The starting design was a 93-residue minibinder whose two helices lay against an MD-2-related lipid-recognition domain-containing protein from Entamoeba.

Target sequence: MFVLFILFTTLFAANIDYSICLPEPTQTEVIFTKVDGDPWPPVIGSKFKLNMVGVLDRYCETFIARPLLKMHNGDEWTPVPLGNKDLCGTVVRCPVLPGPISIKFEMEIPNMSPPGTYKGEFTFTDGDYNITCLGFMLDMK

Starting binder sequence: HPLSRREILEMMRELQRIMRDSRIMYRRVQRRMRRRRRRQRQRPPDSEDAAEAQREDALADAADNDLLRLAQFFYRLARRQYRRLRRQLRRMQ

This is the structural model for those sequences.
Amino acid sequence: MFVLFILFTTLFAANIDYSICLPEPTQTEVIFTKVDGDPWPPVIGSKFKLNMVGVLDRYCETFIARPLLKMHNGDEWTPVPLGNKDLCGTVVRCPVLPGPISIKFEMEIPNMSPPGTYKGEFTFTDGDYNITCLGFMLDMK
Amino acid sequence: HPLSRREILEMMRELQRIMRDSRIMYRRVQRRMRRRRRRQRQRPPDSEDAAEAQREDALADAADNDLLRLAQFFYRLARRQYRRLRRQLRRMQ
């Protein structure tokens, strides 16, 4: 019973513990009030949903998410290939005005993904300008 | 601690499973993308529903493109490790 309860509770949505990965954290143009993953940590072979809500301080002509994901492999971190995402016209309406912003994304986690430690940095850009960067670490099971 | 012959064979079987699963996912995702594109071509272009469907399809395509990349990545990684272990096993004979 307790083992099943513990496993069941790890399948709920949870706030993601993240850091601002800009050279200076005060350079962020977004103050996030919610950064949730569902489930968190992600479950191998299942769909993962990301929900980010915040306040943007910048007029953005474009809005691109640039993921950098690495998996821990022995003594090293191996890059895992993920593509950049143009969020204009899909997630946000561009140009994006200063004010409330909501970013939702979902993806299936491949069933052959190794369990273990992953780390990522998701950079959001307007052209060459770094709007913000979220850094996080997770153990995938 | 060096791996035994039995342990190497067990790891090689697991790597073969990963290669098979990667191929299966790649084909499944390709079929899903082709079906989505077929539905897009059949949709009336002028409705408000068409604009929302187009946005949903673009997000689904982006996610599926990542799944194709990941399937290829895990296939190639497993194949490389399989070949390494097979060489090690031959040296033990």

All structures and changes in binding described here were computed, not measured.

From helix 1, the binder's I18, D21 and M25 gathered around target M112, while R28 and R32 formed salt bridges with target E108. From helix 2, R55 and L59 met the target loop around T90, D66 paired with target K85, and L67 lay across target M107, E108 and P110. Farther along, L70, F73 and F74 covered a largely nonpolar surface that included target P81 and P110.

## Candidate 1: F74I

The F74I variant's affinity was estimated to be far lower than that of the starting design. On helix 2, F74 had rested against target P110, M112, S113 and P114. Isoleucine instead met target F8 and L11 in a shifted pose, and R55 left the target's T90 loop. A smaller, branched side chain apparently could not replace the broad ring.

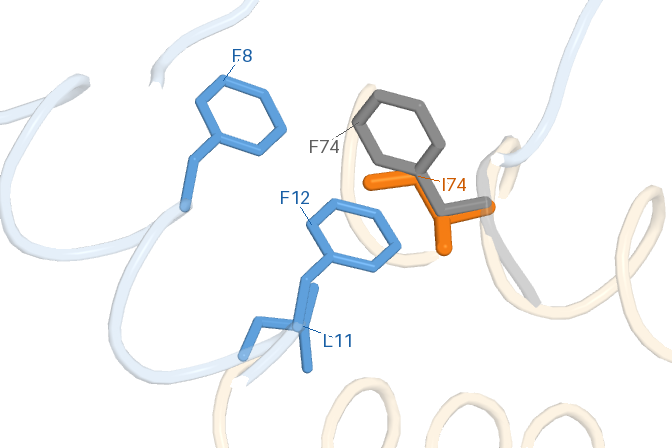
F74I near target F8, L11 and F12, with the old binder laid onto the new pose (old side chain gray, new one orange, target residues blue). In every panel, a dashed line is a polar contact in that particular model; the text goes by what most predictions agree on, which may be fewer bonds.

## Candidate 2: F73L

Introduced into this binder, F73L was a large setback for predicted binding. The neighboring phenylalanine had spanned target M71, T78, V80 and P81, whereas leucine reached only V80. The R32 salt bridge also disappeared. Hydrophobicity alone seemed insufficient without the ring's reach.

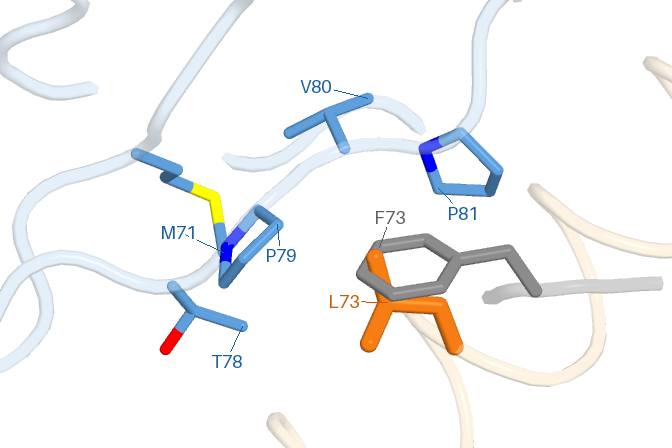
F73L beside target M71, T78, P79, V80 and P81.

## Candidate 3: R28P+R32D+L67Y

R28P+R32D+L67Y was classified as affinity-reducing in the prediction. Both helix 1 salt bridges to target E108 vanished, and Y67 traded target M107 for M112. Proline can disrupt a helix, and aspartate is a poor partner for glutamate, but the individual costs could not be separated.

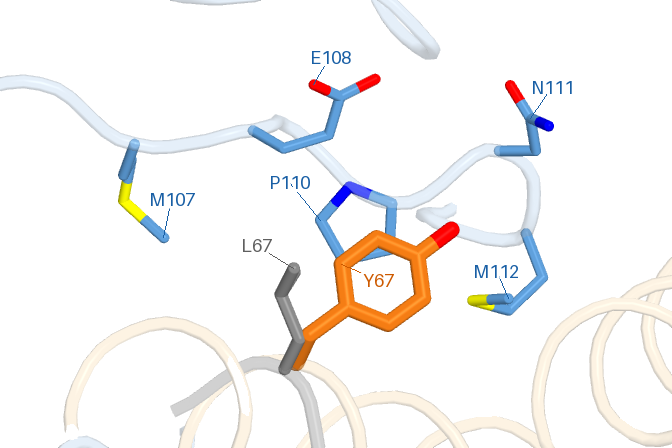
L67Y beside target M107, E108, P110, N111 and M112.

## Candidate 4: Q81N

Per the model, Q81N probably boosted affinity. Neither amide at this helix 2 position made steady contact with the target, so the contacts did not explain the gain. The variant became the working design.

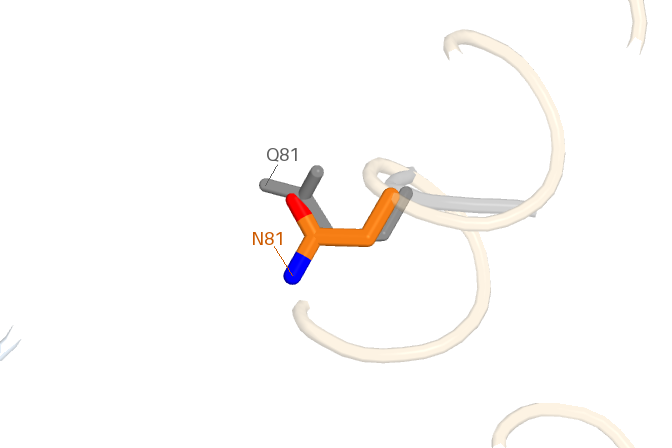
Q81N, with no target residue close enough to be drawn.

## Candidate 5: L67I+F73V+R91A

The affinity of L67I+F73V+R91A was estimated to be far below that of the working design. In a shifted pose, I67 only grazed target M112, and V73 retained only target P81. Position 91 had no steady contact in either form. Loss of the ring was a plausible cause, given F73L, though it was not isolated here.

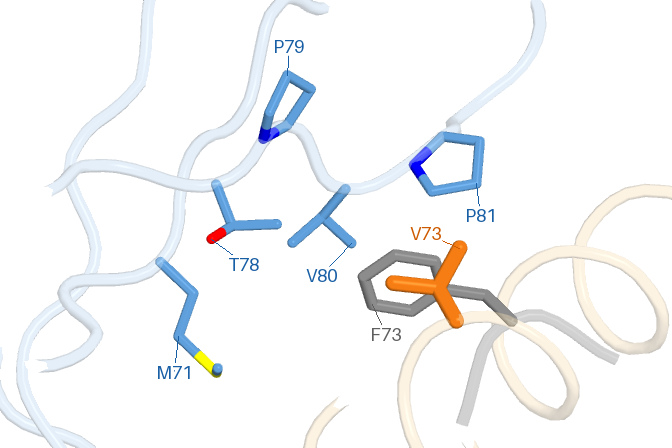
F73V beside target M71, T78, P79, V80 and P81.

## Candidate 6: S22F+L59H+L77N

Together, S22F+L59H+L77N were a severe setback for predicted binding. Previously, L59 had leaned on target T90 and V91, while S22 and L77 had brushed target M112 and M71, respectively. The variant could not be placed reliably, so crowding at position 22 and added polarity at 59 and 77 remained only possible explanations.

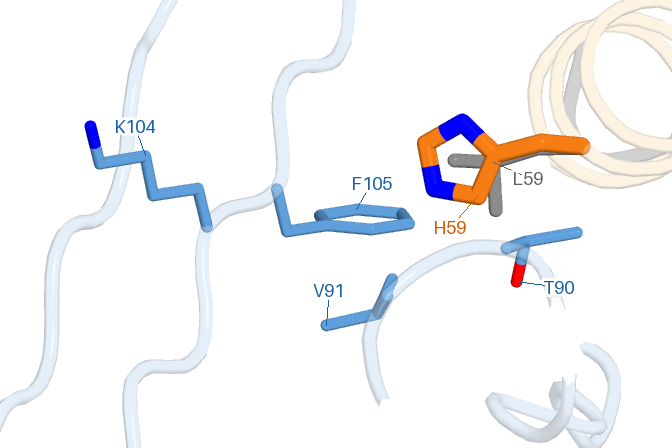
L59H near target T90, V91, K104 and F105, with the variant laid onto the earlier design's pose.

## Candidate 7: A63L+D66K+L67D

The prediction classed A63L+D66K+L67D as strongly affinity-reducing. D66 had touched target L82, hydrogen-bonded to the backbone of G83 and paired with K85. Lysine reversed that charge, while D67 put a carboxylate where leucine had met target M107, E108 and P110. The binder adopted a different pose, with no steady contact from any of the substituted residues.

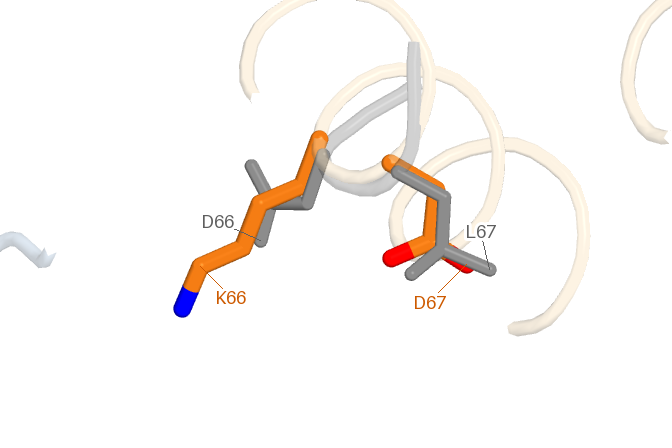
D66K and L67D, with the old binder laid onto the new pose and no target residue close enough to be drawn.

## Candidate 8: D21R+R23P+M92L

According to the model, D21R+R23P+M92L probably left affinity about the same. R21 kept the contact with target M112 and added a hydrogen bond to the backbone of N111, while positions 23 and 92 stayed off the interface. Lost contacts elsewhere, including that of F73 with target M71, may have offset the new bond. The substitutions were not retained.

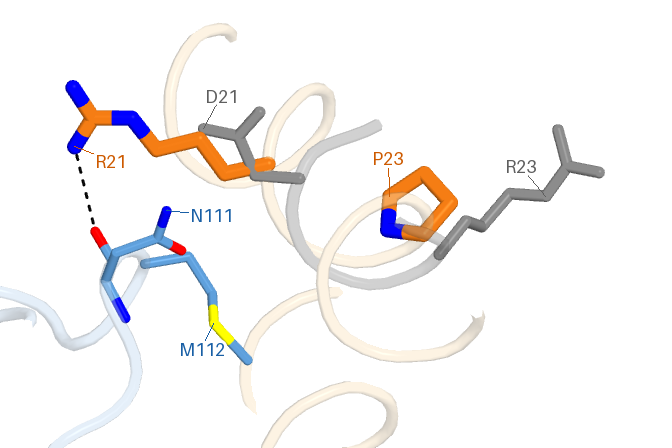
D21R and R23P, shown with target N111 and M112.

## Candidate 9: R32A+R55D+R69Q

R32A+R55D+R69Q had a much lower estimated affinity than the working design. A32 could not form the salt bridge to target E108, and D55 lost the arginine's contact with target G89 and T90. Q69 still touched target P81. The shortened side chains at 32 and 55 were thus the likelier causes, although neither was tested alone.

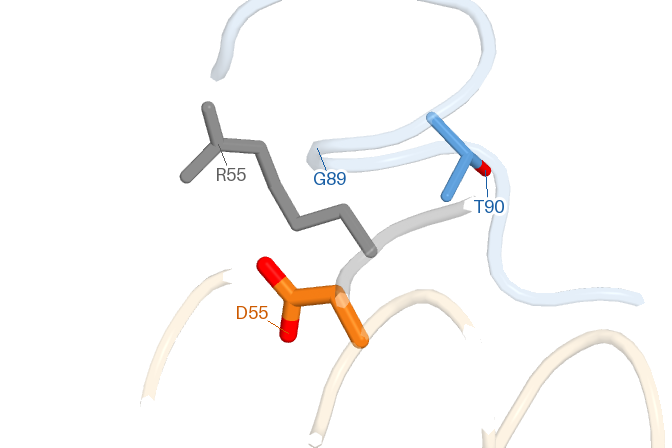
R55D near target G89 and T90.

## Candidate 10: D21S+M25I+D66E

In this binder, D21S+M25I+D66E dealt a large setback to predicted binding. The pose changed: S21 and I25 left target M112 for the area around L11, and E66 lay near the like-charged target E24 instead of pairing with K85. Preserving the negative charge at 66 was not enough in this combination.

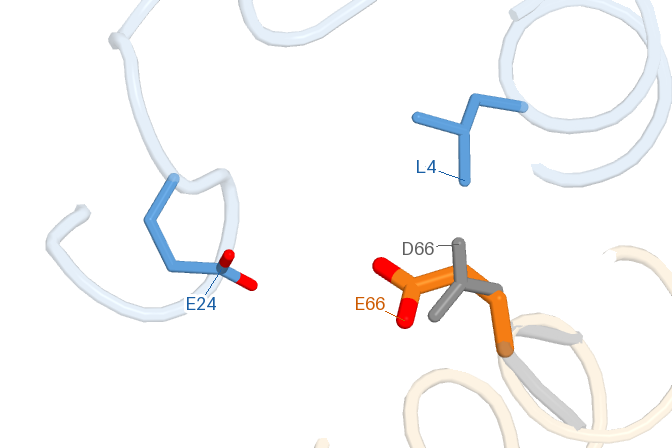
D66E near target L4 and E24, with the old binder laid onto the new pose.

## Candidate 11: L15H+R37K+L67I

L15H+R37K+L67I was classified as affinity-enhancing in the prediction. Positions 15 and 37 on helix 1 had no steady target contact before or after. I67 kept target M107 and E108 but released P110, and M25 gained contact with E108. No single substitution could be credited, but isoleucine was evidently acceptable at 67, suggesting that it had not alone caused the decline in candidate 5. All three were carried into the working design alongside Q81N.

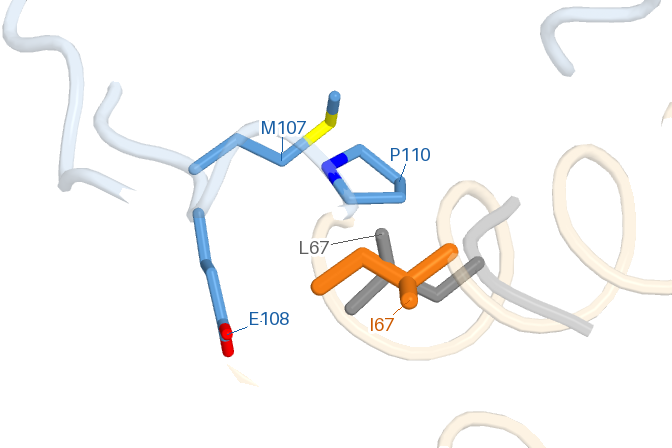
L67I beside target M107, E108 and P110.

## Candidate 12: E14M

Per the model, E14M probably lowered affinity. Neither side chain at this helix 1 position steadily touched the target. Elsewhere, M25 lost target E108 and I67 regained P110, small rearrangements that offered no clear explanation.

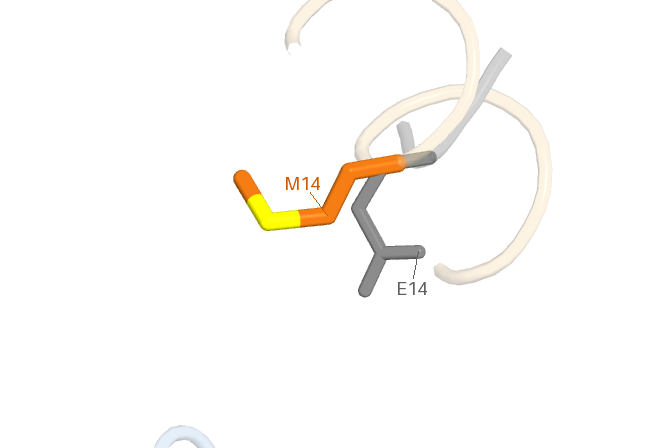
E14M, with no target residue close enough to be drawn.

## Candidate 13: R41A+E52A+A63M

The affinity of R41A+E52A+A63M was estimated to be close to that of the working design. Positions 41 and 52 lay off the interface. On helix 2, A63 had touched target F105 and M107, and methionine extended this contact to K85. The site appeared to have room for a longer, flexible side chain, but the combination brought no net gain and was set aside.

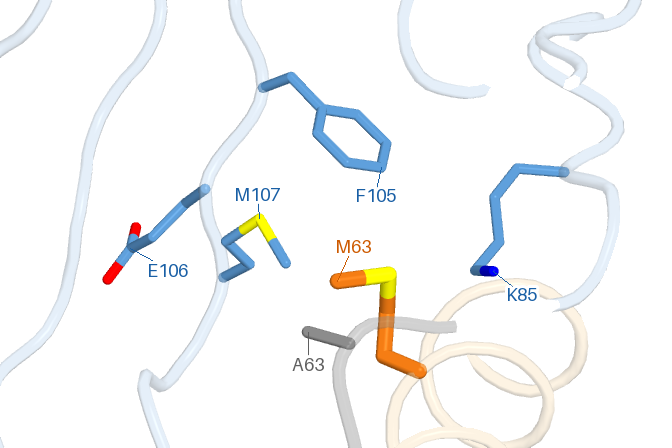
A63M beside target K85, F105, E106 and M107.

## Candidate 14: R28K+R32K+D66N

Introduced together, R28K+R32K+D66N were a major setback for computed binding. Despite their positive charge, neither lysine kept the salt bridge to target E108. N66 resembled aspartate in shape but lacked its charge, and it lost target L82, G83 and K85 as the pose shifted. These conservative substitutions had altered both charged sites at once, so either could have been responsible.

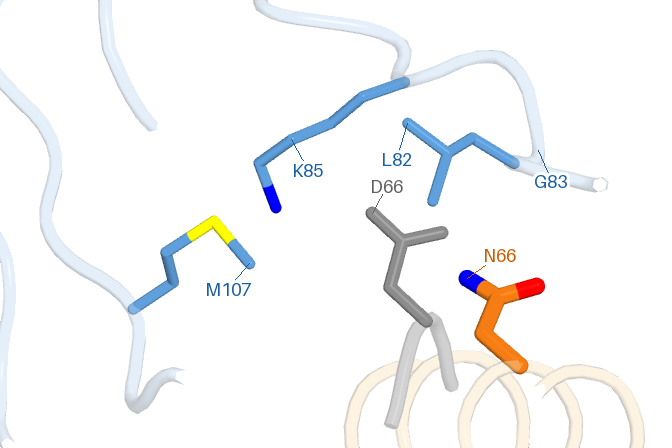
D66N near target L82, G83, K85 and M107.

## Candidate 15: D66F

D66F was classed as strongly affinity-reducing by the model. The ring lay against target L82 and M107 but could supply neither the hydrogen bond to G83 nor the salt bridge to K85. As a lone substitution, it gave the clearest indication that nonpolar contact could not replace the aspartate's polar interactions.

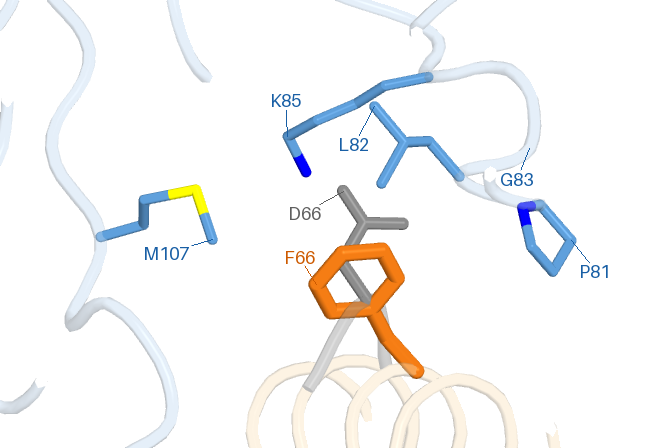
D66F beside target P81, L82, G83, K85 and M107.

## Candidate 16: L59I+R69M+F73H

By the model's estimate, L59I+R69M+F73H probably lowered affinity sharply. I59 kept target T90 but lost V91, while M69 added target L82 to its contact with P81. H73 kept target P81 and hydrogen-bonded to the backbone of P79, but gave up M71 and T78. As with leucine and valine at 73, reduced coverage of this patch may have contributed.

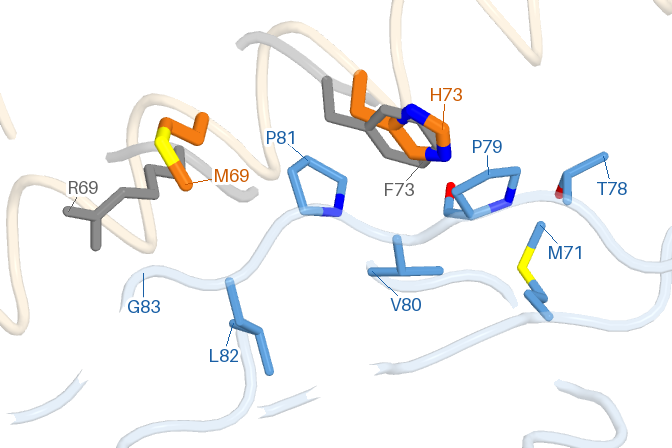
F73H and R69M beside target M71, T78 and the stretch from P79 to G83.

## What the target favored

The best design carried L15H+R37K+L67I+Q81N. It had a confidently modelled interface and was predicted to bind far better than the start, although only I67 among these residues steadily touched the target.

Final binder sequence: HPLSRREILEMMREHQRIMRDSRIMYRRVQRRMRRRKRRQRQRPPDSEDAAEAQREDALADAADNDILRLAQFFYRLARRNYRRLRRQLRRMQ

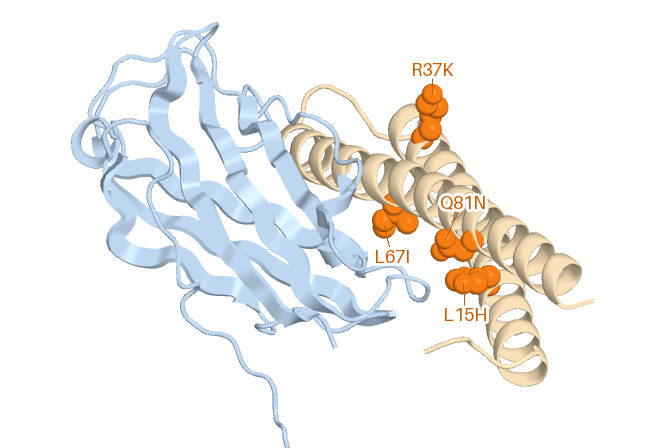
The final complex, with the target pale blue, the binder pale orange and the side chains that differ from the start as orange spheres.

The predictions most clearly favored three binder residues, each probed by a lone substitution: phenylalanine at 73 over target M71, T78 and P81, phenylalanine at 74 against the target's M112–P114 loop, and aspartate at 66 facing target G83 and K85. Evidence from combined substitutions also supported arginines at 28 and 32 for target E108, R55 and L59 at the target's T90 loop, methionine at 25 near target M112, and isoleucine or leucine at 67 against target M107. Positions 21 and 63 appeared more accommodating.

The predictions argued against shrinking either aromatic ring, replacing D66, or trading the interface arginines at 28, 32 and 55 for other residues. Extra contacts brought no computed benefit when they came at the expense of these anchors.